Interviewer: What surface does this minibinder cover on its target, a bacterial DUF2239 domain-containing protein?

The target sequence: METASTYTAFEGNRLLLRGPLSEVVMQIKKRLGKAENSTILIFSDATGKTIDFNFRGNERDVLKRLETYVSDEAPKVSYGPGRPKLGVVSREVSLLPRHWEWLAAQSGGASATLRTLVEDARKKSSNTGHVKQAQERTYKFMSAMAGDLEGYEEALRALYKREKKTFLAHIRNWPSDVKDHSMELSEPAFDNDRS

The 87-residue starting binder: MEELTFEQIKELFEILKELGITPDQVFVFKKNGKRYLSVIVNGNEYIVDITPLSKEEKEELFEIAEKNFPKFGERNKKMLFKDEEEQ

The two are predicted to dock like this:
Amino acid sequence: METASTYTAFEGNRLLLRGPLSEVVMQIKKRLGKAENSTILIFSDATGKTIDFNFRGNERDVLKRLETYVSDEAPKVSYGPGRPKLGVVSREVSLLPRHWEWLAAQSGGASATLRTLVEDARKKSSNTGHVKQAQERTYKFMSAMAGDLEGYEEALRALYKREKKTFLAHIRNWPSDVKDHSMELSEPAFDNDRS
Amino acid sequence: MEELTFEQIKELFEILKELGITPDQVFVFKKNGKRYLSVIVNGNEYIVDITPLSKEEKEELFEIAEKNFPKFGERNKKMLFKDEEEQ
Repeated sequence: METASTYTAFEGNRLLLRGPLSEVVMQIKKRLGKAENSTILIFSDATGKTIDFNFRGNERDVLKRLETYVSDEAPKVSYGPGRPKLGVVSREVSLLPRHWEWLAAQSGGASATLRTLVEDARKKSSNTGHVKQAQERTYKFMSAMAGDLEGYEEALRALYKREKKTFLAHIRNWPSDVKDHSMELSEPAFDNDRS
Repeated sequence: MEELTFEQIKELFEILKELGITPDQVFVFKKNGKRYLSVIVNGNEYIVDITPLSKEEKEELFEIAEKNFPKFGERNKKMLFKDEEEQ
């Protein structure tokens, strides 16, 4: 819970500043003066989502909006998809031929093995909430800032496969601030310590 | 990385749905002149070559992908149907 809610502002590929929302917003307002914001993107460091903040008016107007601002990026506990139905649901399923062959070879039999493997995958997903948070925030940032950059899809694959060296290799030549922020947001996704 | 057939990727989505598992990512990427749909679940990647799919198969795949991964988005939709748009 460590990371205080911080925000990072970019203009083009350049990081302008990072800090608490009020500080970031007020510094941007000072930079804009009377102009409307058309070039600066503000990202939540917790979620990777952009903030659509209204800078209209003078600094006092902006300050007043900050006092009433309610973050719509608050983590939602009900992310969890699906609810298992009562008990086991039987359905006709065609699995991958290679998977059927491998499953049939296991000593516990195909059905029991499949159930165990999928349950293990669910447990890893449940036990790695900080990994998923890091993956999602990095994805959102990269999709906004790096979607047209060479290696974007490969970096995204590596991020979600948790392959750190591959990820870094594919973002190596990105603009420095975009690269460095992507690395920072992604770091917990590659954390080997799961406790 | 596991390369699947069209039928196999559809079955993967059904299994994930029955087990209450949401993919971590679903997206389209290009490699060596081909386009693939990637499904990533808990670090494991499954891909299907979408280049040879018919329009009807791409429409079916789009519906399944969007249903199981609402964040699939417009970029991926455009990449999935790129050949159709050029005609």

Designer: It covers a mostly helical patch where tyrosines and a leucine lie among charged side chains. The structures are models, so every effect on binding is computed rather than measured.

Interviewer: Take binder Glu45 to Tyr, in strand 4. Would swapping the baseline, our best design so far, for this mutant improve binding?

Designer: Glu45 lies against target Arg157 and Lys161, forming salt bridges with both. No, the prediction is a setback. The mutant has no reliable placement on the target, plausibly because neutral tyrosine cannot pair with those positive charges.

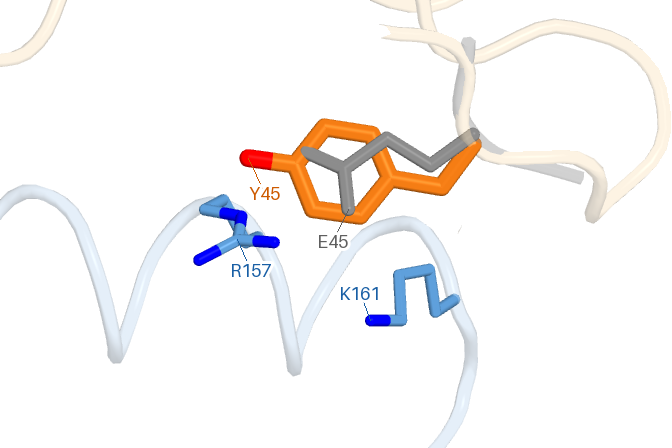
Binder Glu45 to Tyr by target Arg157 and Lys161, overlaid on the earlier pose, with the old side chain gray, the new orange and target residues blue. Here and below, any dashes link polar atoms that lie close in one sampled model; the text goes by what most predictions agree on, which may be fewer bonds.

Interviewer: Would binder Arg75 to Tyr, in helix 3, count as affinity-maturing?

Designer: Arg75 rests on target Tyr152 and forms a salt bridge with Glu153. No, the change erodes predicted affinity. The binding arrangement is uncertain, but losing the charge that complements Glu153 is a likely cause.

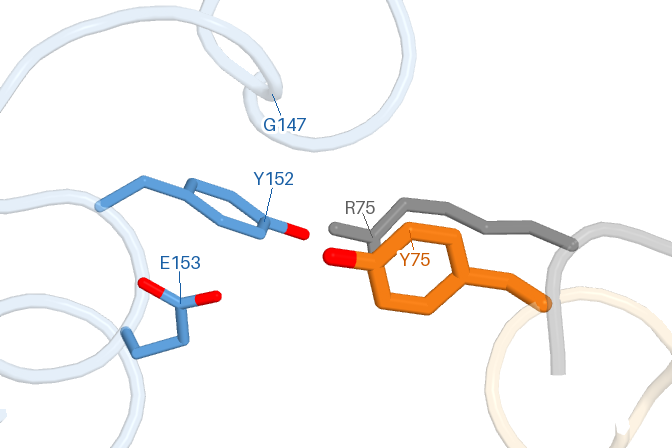
Binder Arg75 to Tyr, with target Gly147, Tyr152 and Glu153.

Interviewer: Predict how binder Glu45 to Asp affects complex formation.

Designer: This again replaces the partner of target Arg157 and Lys161. Complex formation is predicted to be disfavoured, and no dependable pose emerges. Aspartate keeps the charge but is one carbon shorter, which suggests that reach matters too.

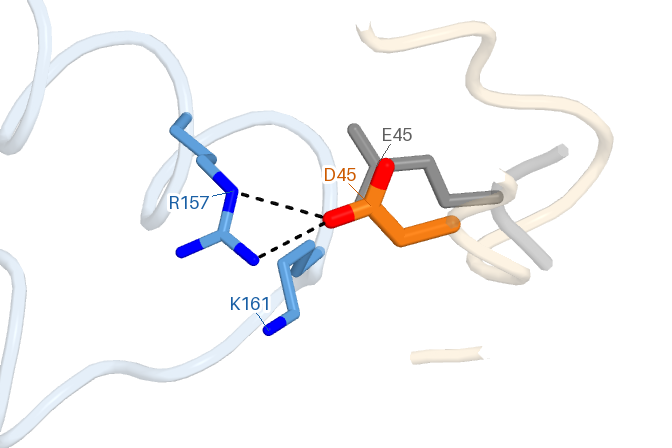
Binder Glu45 to Asp, with target Arg157 and Lys161.

Interviewer: Is binder Glu11 to Phe, in helix 1, better, worse or the same?

Designer: Glu11 has no consistent target contact in this baseline. Predicted binding is about the same, so the starting design stays. The mutant's placement is uncertain, leaving no evidence that the ring finds a partner.

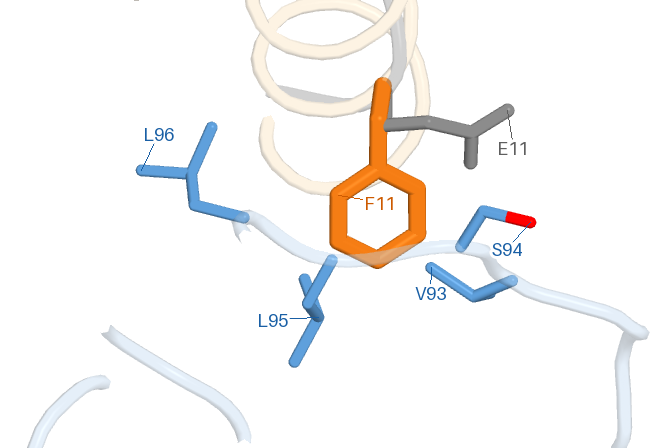
Binder Glu11 to Phe, overlaid on the earlier pose, with target Val93, Ser94, Leu95 and Leu96.

Interviewer: Would adopting binder Asp24 to Gln, in strand 2, improve our design?

Designer: Asp24 forms a salt bridge with target Lys132 and touches Tyr160. No, a setback is expected. The model cannot place this mutant with confidence; a neutral amide is probably a poor substitute for the acid beside that lysine.

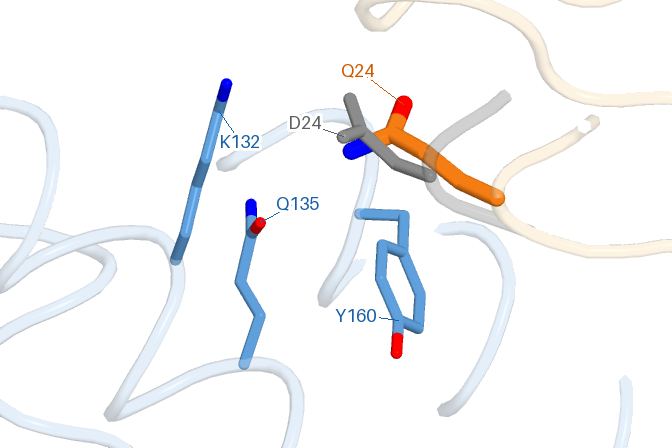
Binder Asp24 to Gln, with target Lys132, Gln135 and Tyr160.

Interviewer: Does binder Phe29 to Asp, on the same strand, mature affinity?

Designer: Phe29 lies against target Glu153 and Arg157. No, computed affinity falls. Without a trustworthy pose the reason is tentative, but aspartate removes a broad packing surface and may repel Glu153.

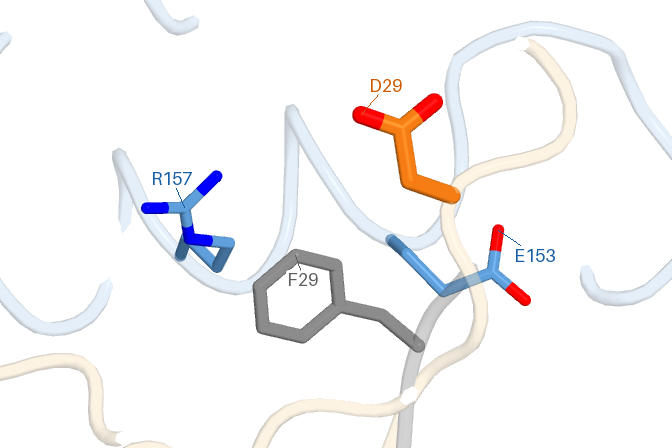
Binder Phe29 to Asp, overlaid on the earlier pose, with target Glu153 and Arg157.

Interviewer: What does binder Phe27 to Leu, also in strand 2, do to complex formation?

Designer: Phe27 sits against target Leu156 and Arg157. Complex formation is predicted to be strongly favoured, and this mutant becomes the baseline. Leu27 keeps both contacts and adds target Glu153. Binder Ile40 gains contact with target Arg157 and Lys161, binder Met79 reaches Glu153, and binder Lys31 no longer sits near the like charge of Arg157. The smaller side chain may let the surrounding surfaces settle together.

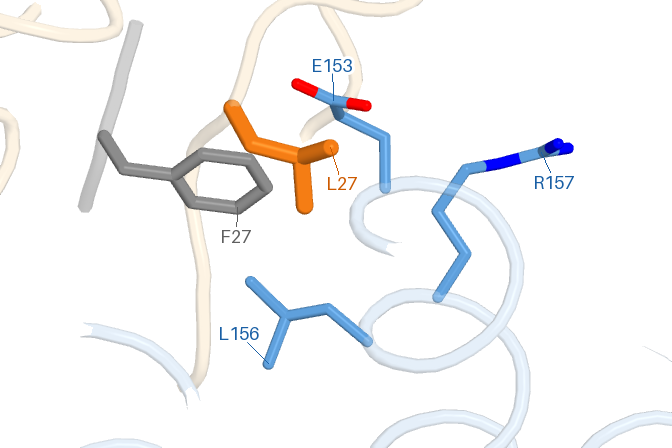
Binder Phe27 to Leu, with target Glu153, Leu156 and Arg157.

Interviewer: How does binder Glu18 to Ile, in helix 1, compare with that baseline?

Designer: Glu18 touches target His99. Modelled binding is about the same, and the change is not kept. Isoleucine finds no lasting partner, so the histidine contact appears to contribute little.

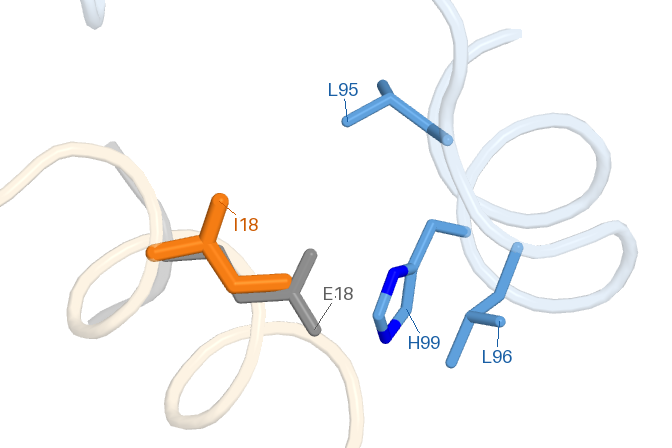
Binder Glu18 to Ile, with target Leu95, Leu96 and His99.

Interviewer: Would switching binder Gln25 to Phe, in strand 2, be an improvement?

Designer: Gln25 currently contacts target Tyr139, Leu156 and Tyr160. No, it is predicted to be a lateral move. Phenylalanine meets the same residues, while binder Asp24 loses its contact with Tyr160. Any benefit from the nonpolar ring may be offset by its bulk.

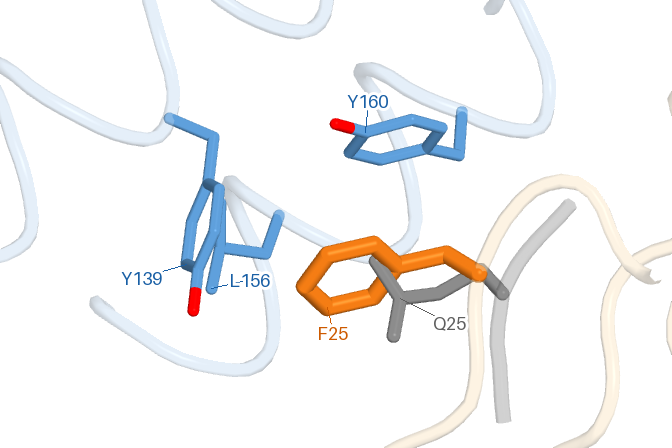
Binder Gln25 to Phe, with target Tyr139, Leu156 and Tyr160.

Interviewer: Would binder Gln25 to Glu be an affinity-maturing change?

Designer: The starting point is again glutamine against target Tyr139, Leu156 and Tyr160. No, predicted affinity erodes sharply. Glutamate retains Leu156 and Tyr160 but loses Tyr139. Since its shape is so similar, the likely cost is placing a charge, which prefers water, against a largely nonpolar patch.

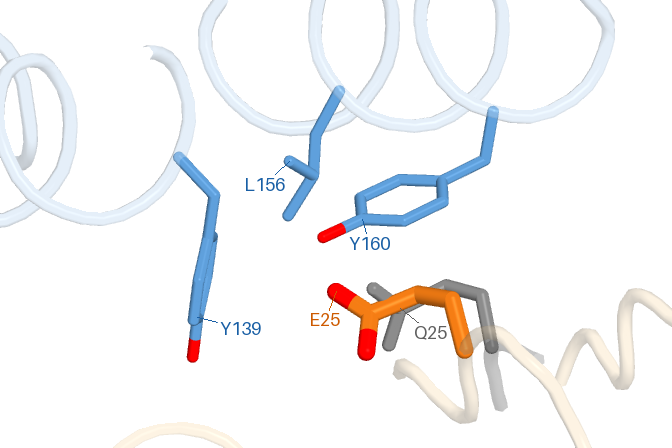
Binder Gln25 to Glu, with target Tyr139, Leu156 and Tyr160.

Interviewer: Predict the effect of binder Arg75 to Met on the complex.

Designer: In this baseline, Arg75 touches target Gly147 and Tyr152, hydrogen-bonds to the Gly147 backbone and pairs with Glu153. The complex is predicted to be disfavoured. Methionine only grazes target Asp148. Together with the tyrosine mutant, this suggests the site needs arginine's charge and hydrogen-bond donors.

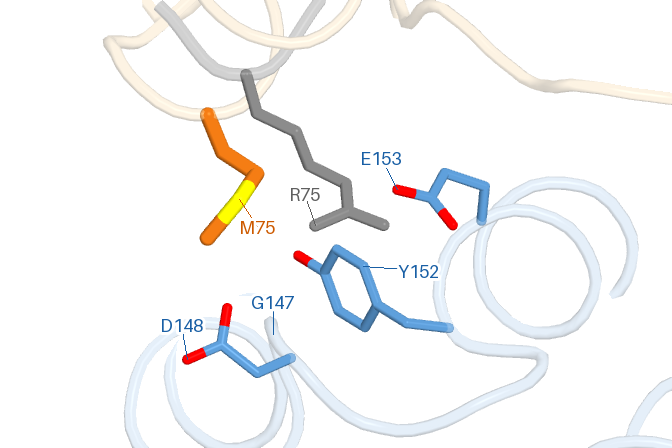
Binder Arg75 to Met, with target Gly147, Asp148, Tyr152 and Glu153.

Interviewer: Is binder Met79 to Phe, in helix 3, better, worse or the same for binding?

Designer: Met79 leans on target Glu153. The prediction is about the same, so methionine stays. The ring makes only a glancing contact with Glu153, which suggests that close packing here is of minor importance.

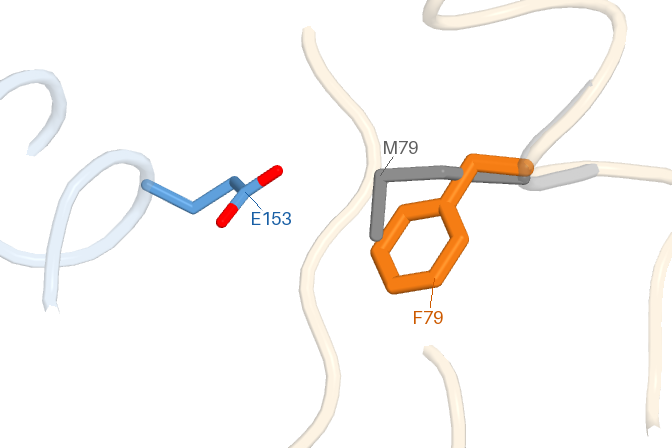
Binder Met79 to Phe by target Glu153, with the old binder overlaid on the new pose.

Interviewer: Would taking binder Asn42 to Met, in a loop, improve on the baseline?

Designer: Asn42 touches target Asp120. No, the computed result is a sideways step. Methionine holds no consistent contact, so this loop position probably carries little of the interface.

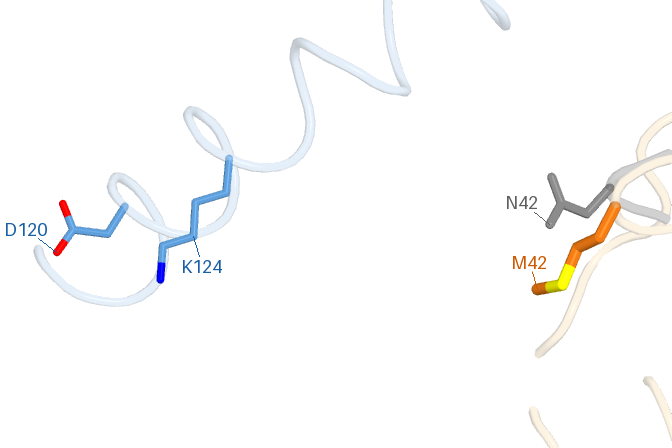
Binder Asn42 to Met, with target Asp120 and Lys124.

Interviewer: Does binder Gln25 to Met mature affinity?

Designer: Gln25 still lies against target Tyr139, Leu156 and Tyr160. Yes, predicted affinity improves, and Met25 joins Leu27 in the baseline. Methionine touches both tyrosines, although its contact with Leu156 goes, as does binder Leu27's with target Glu153. The gain may therefore come from better chemistry: a flexible, nonpolar chain could fit the rings without glutamate's charge or phenylalanine's rigid bulk.

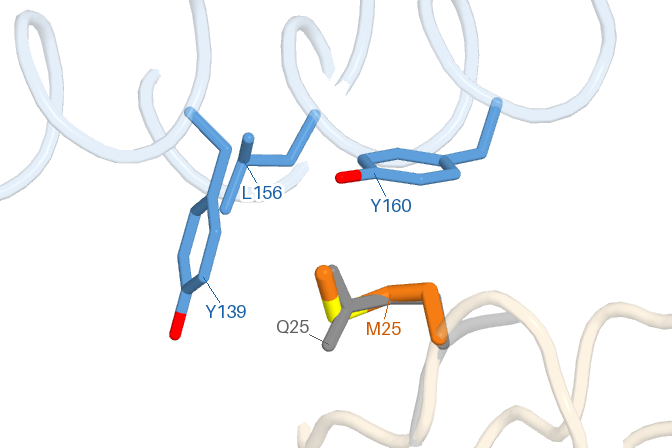
Binder Gln25 to Met, with target Tyr139, Leu156 and Tyr160.

Interviewer: What is the forecast for complex formation with binder Leu27 to Phe?

Designer: Leu27 now rests on target Leu156 and Arg157. Complex formation is predicted to be strongly disfavoured, so leucine stays. Phenylalanine touches the same residues, but binder Lys31 is again near Arg157, and binder Arg75 loses its hydrogen bond and packing with target Gly147. As in the opposite swap, the ring seems to compromise the fit elsewhere.

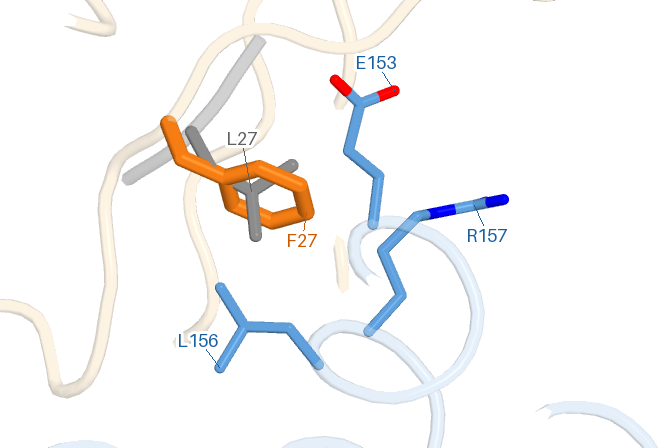
Binder Leu27 to Phe, with target Glu153, Leu156 and Arg157.

Interviewer: Is binder Glu11 to Lys better, worse or the same as the baseline?

Designer: In this baseline, Glu11 touches target Arg98 and His99, with a salt bridge to Arg98. Predicted binding is better, and the change is kept. Lys11 has no persistent target contact, so the contacts do not explain the gain.

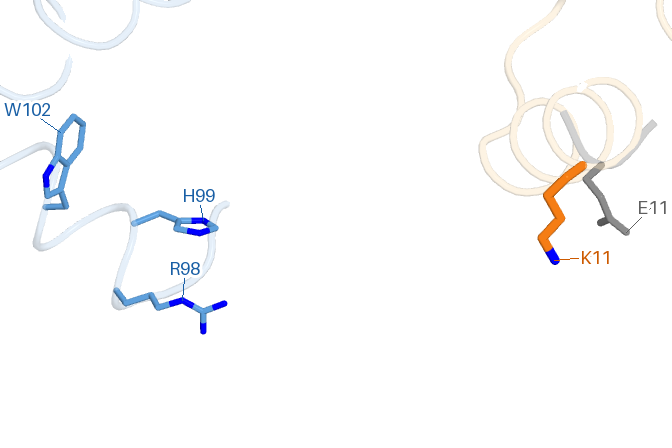
Binder Glu11 to Lys, with target Arg98, His99 and Trp102.

Interviewer: Which design ranks best overall?

Designer: The one combining Glu11 to Lys, Gln25 to Met and Phe27 to Leu. Its predicted binding is far better than the starting design's, and its interface is modelled with confidence.

Its sequence: MEELTFEQIKKLFEILKELGITPDMVLVFKKNGKRYLSVIVNGNEYIVDITPLSKEEKEELFEIAEKNFPKFGERNKKMLFKDEEEQ

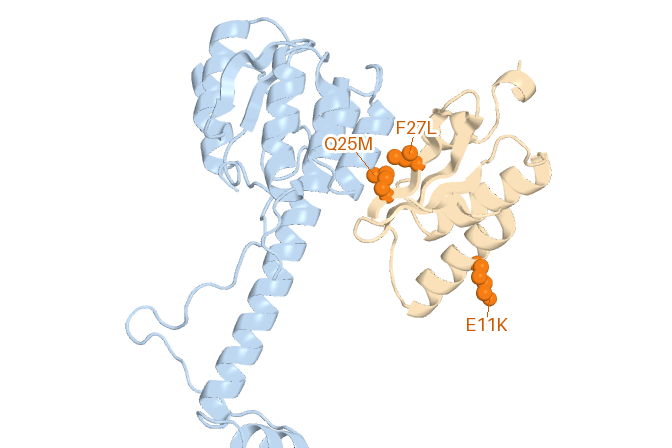
The whole final complex, with the target pale blue, the binder pale orange and the side chains that differ from the start as orange spheres.

Interviewer: So what does this target want from a binder?

Designer: The predictions favour a nonpolar centre with carefully sized side chains. On the binder, that means flexible Met25 against target Tyr139 and Tyr160, compact Leu27 against Leu156 and Arg157, and the Phe29 ring against Glu153 and Arg157. Binder Ile40 adds packing alongside, though no mutant tests it.

Around that centre, they favour complementary charges: binder Asp24 for target Lys132, the full reach of binder Glu45 for target Arg157 and Lys161, and binder Arg75 for target Glu153 and the Gly147 backbone. Binder Lys71 also pairs with target Glu136, but its contribution is untested. Lysine is preferred at binder position 11 for unclear reasons, while the changes at positions 18, 42 and 79 make little difference.

On the binder, the predictions argue against an acid at position 25 or 29, phenylalanine at 27, a shorter acid at 45, and neutral replacements for the charges at 24, 45 and 75.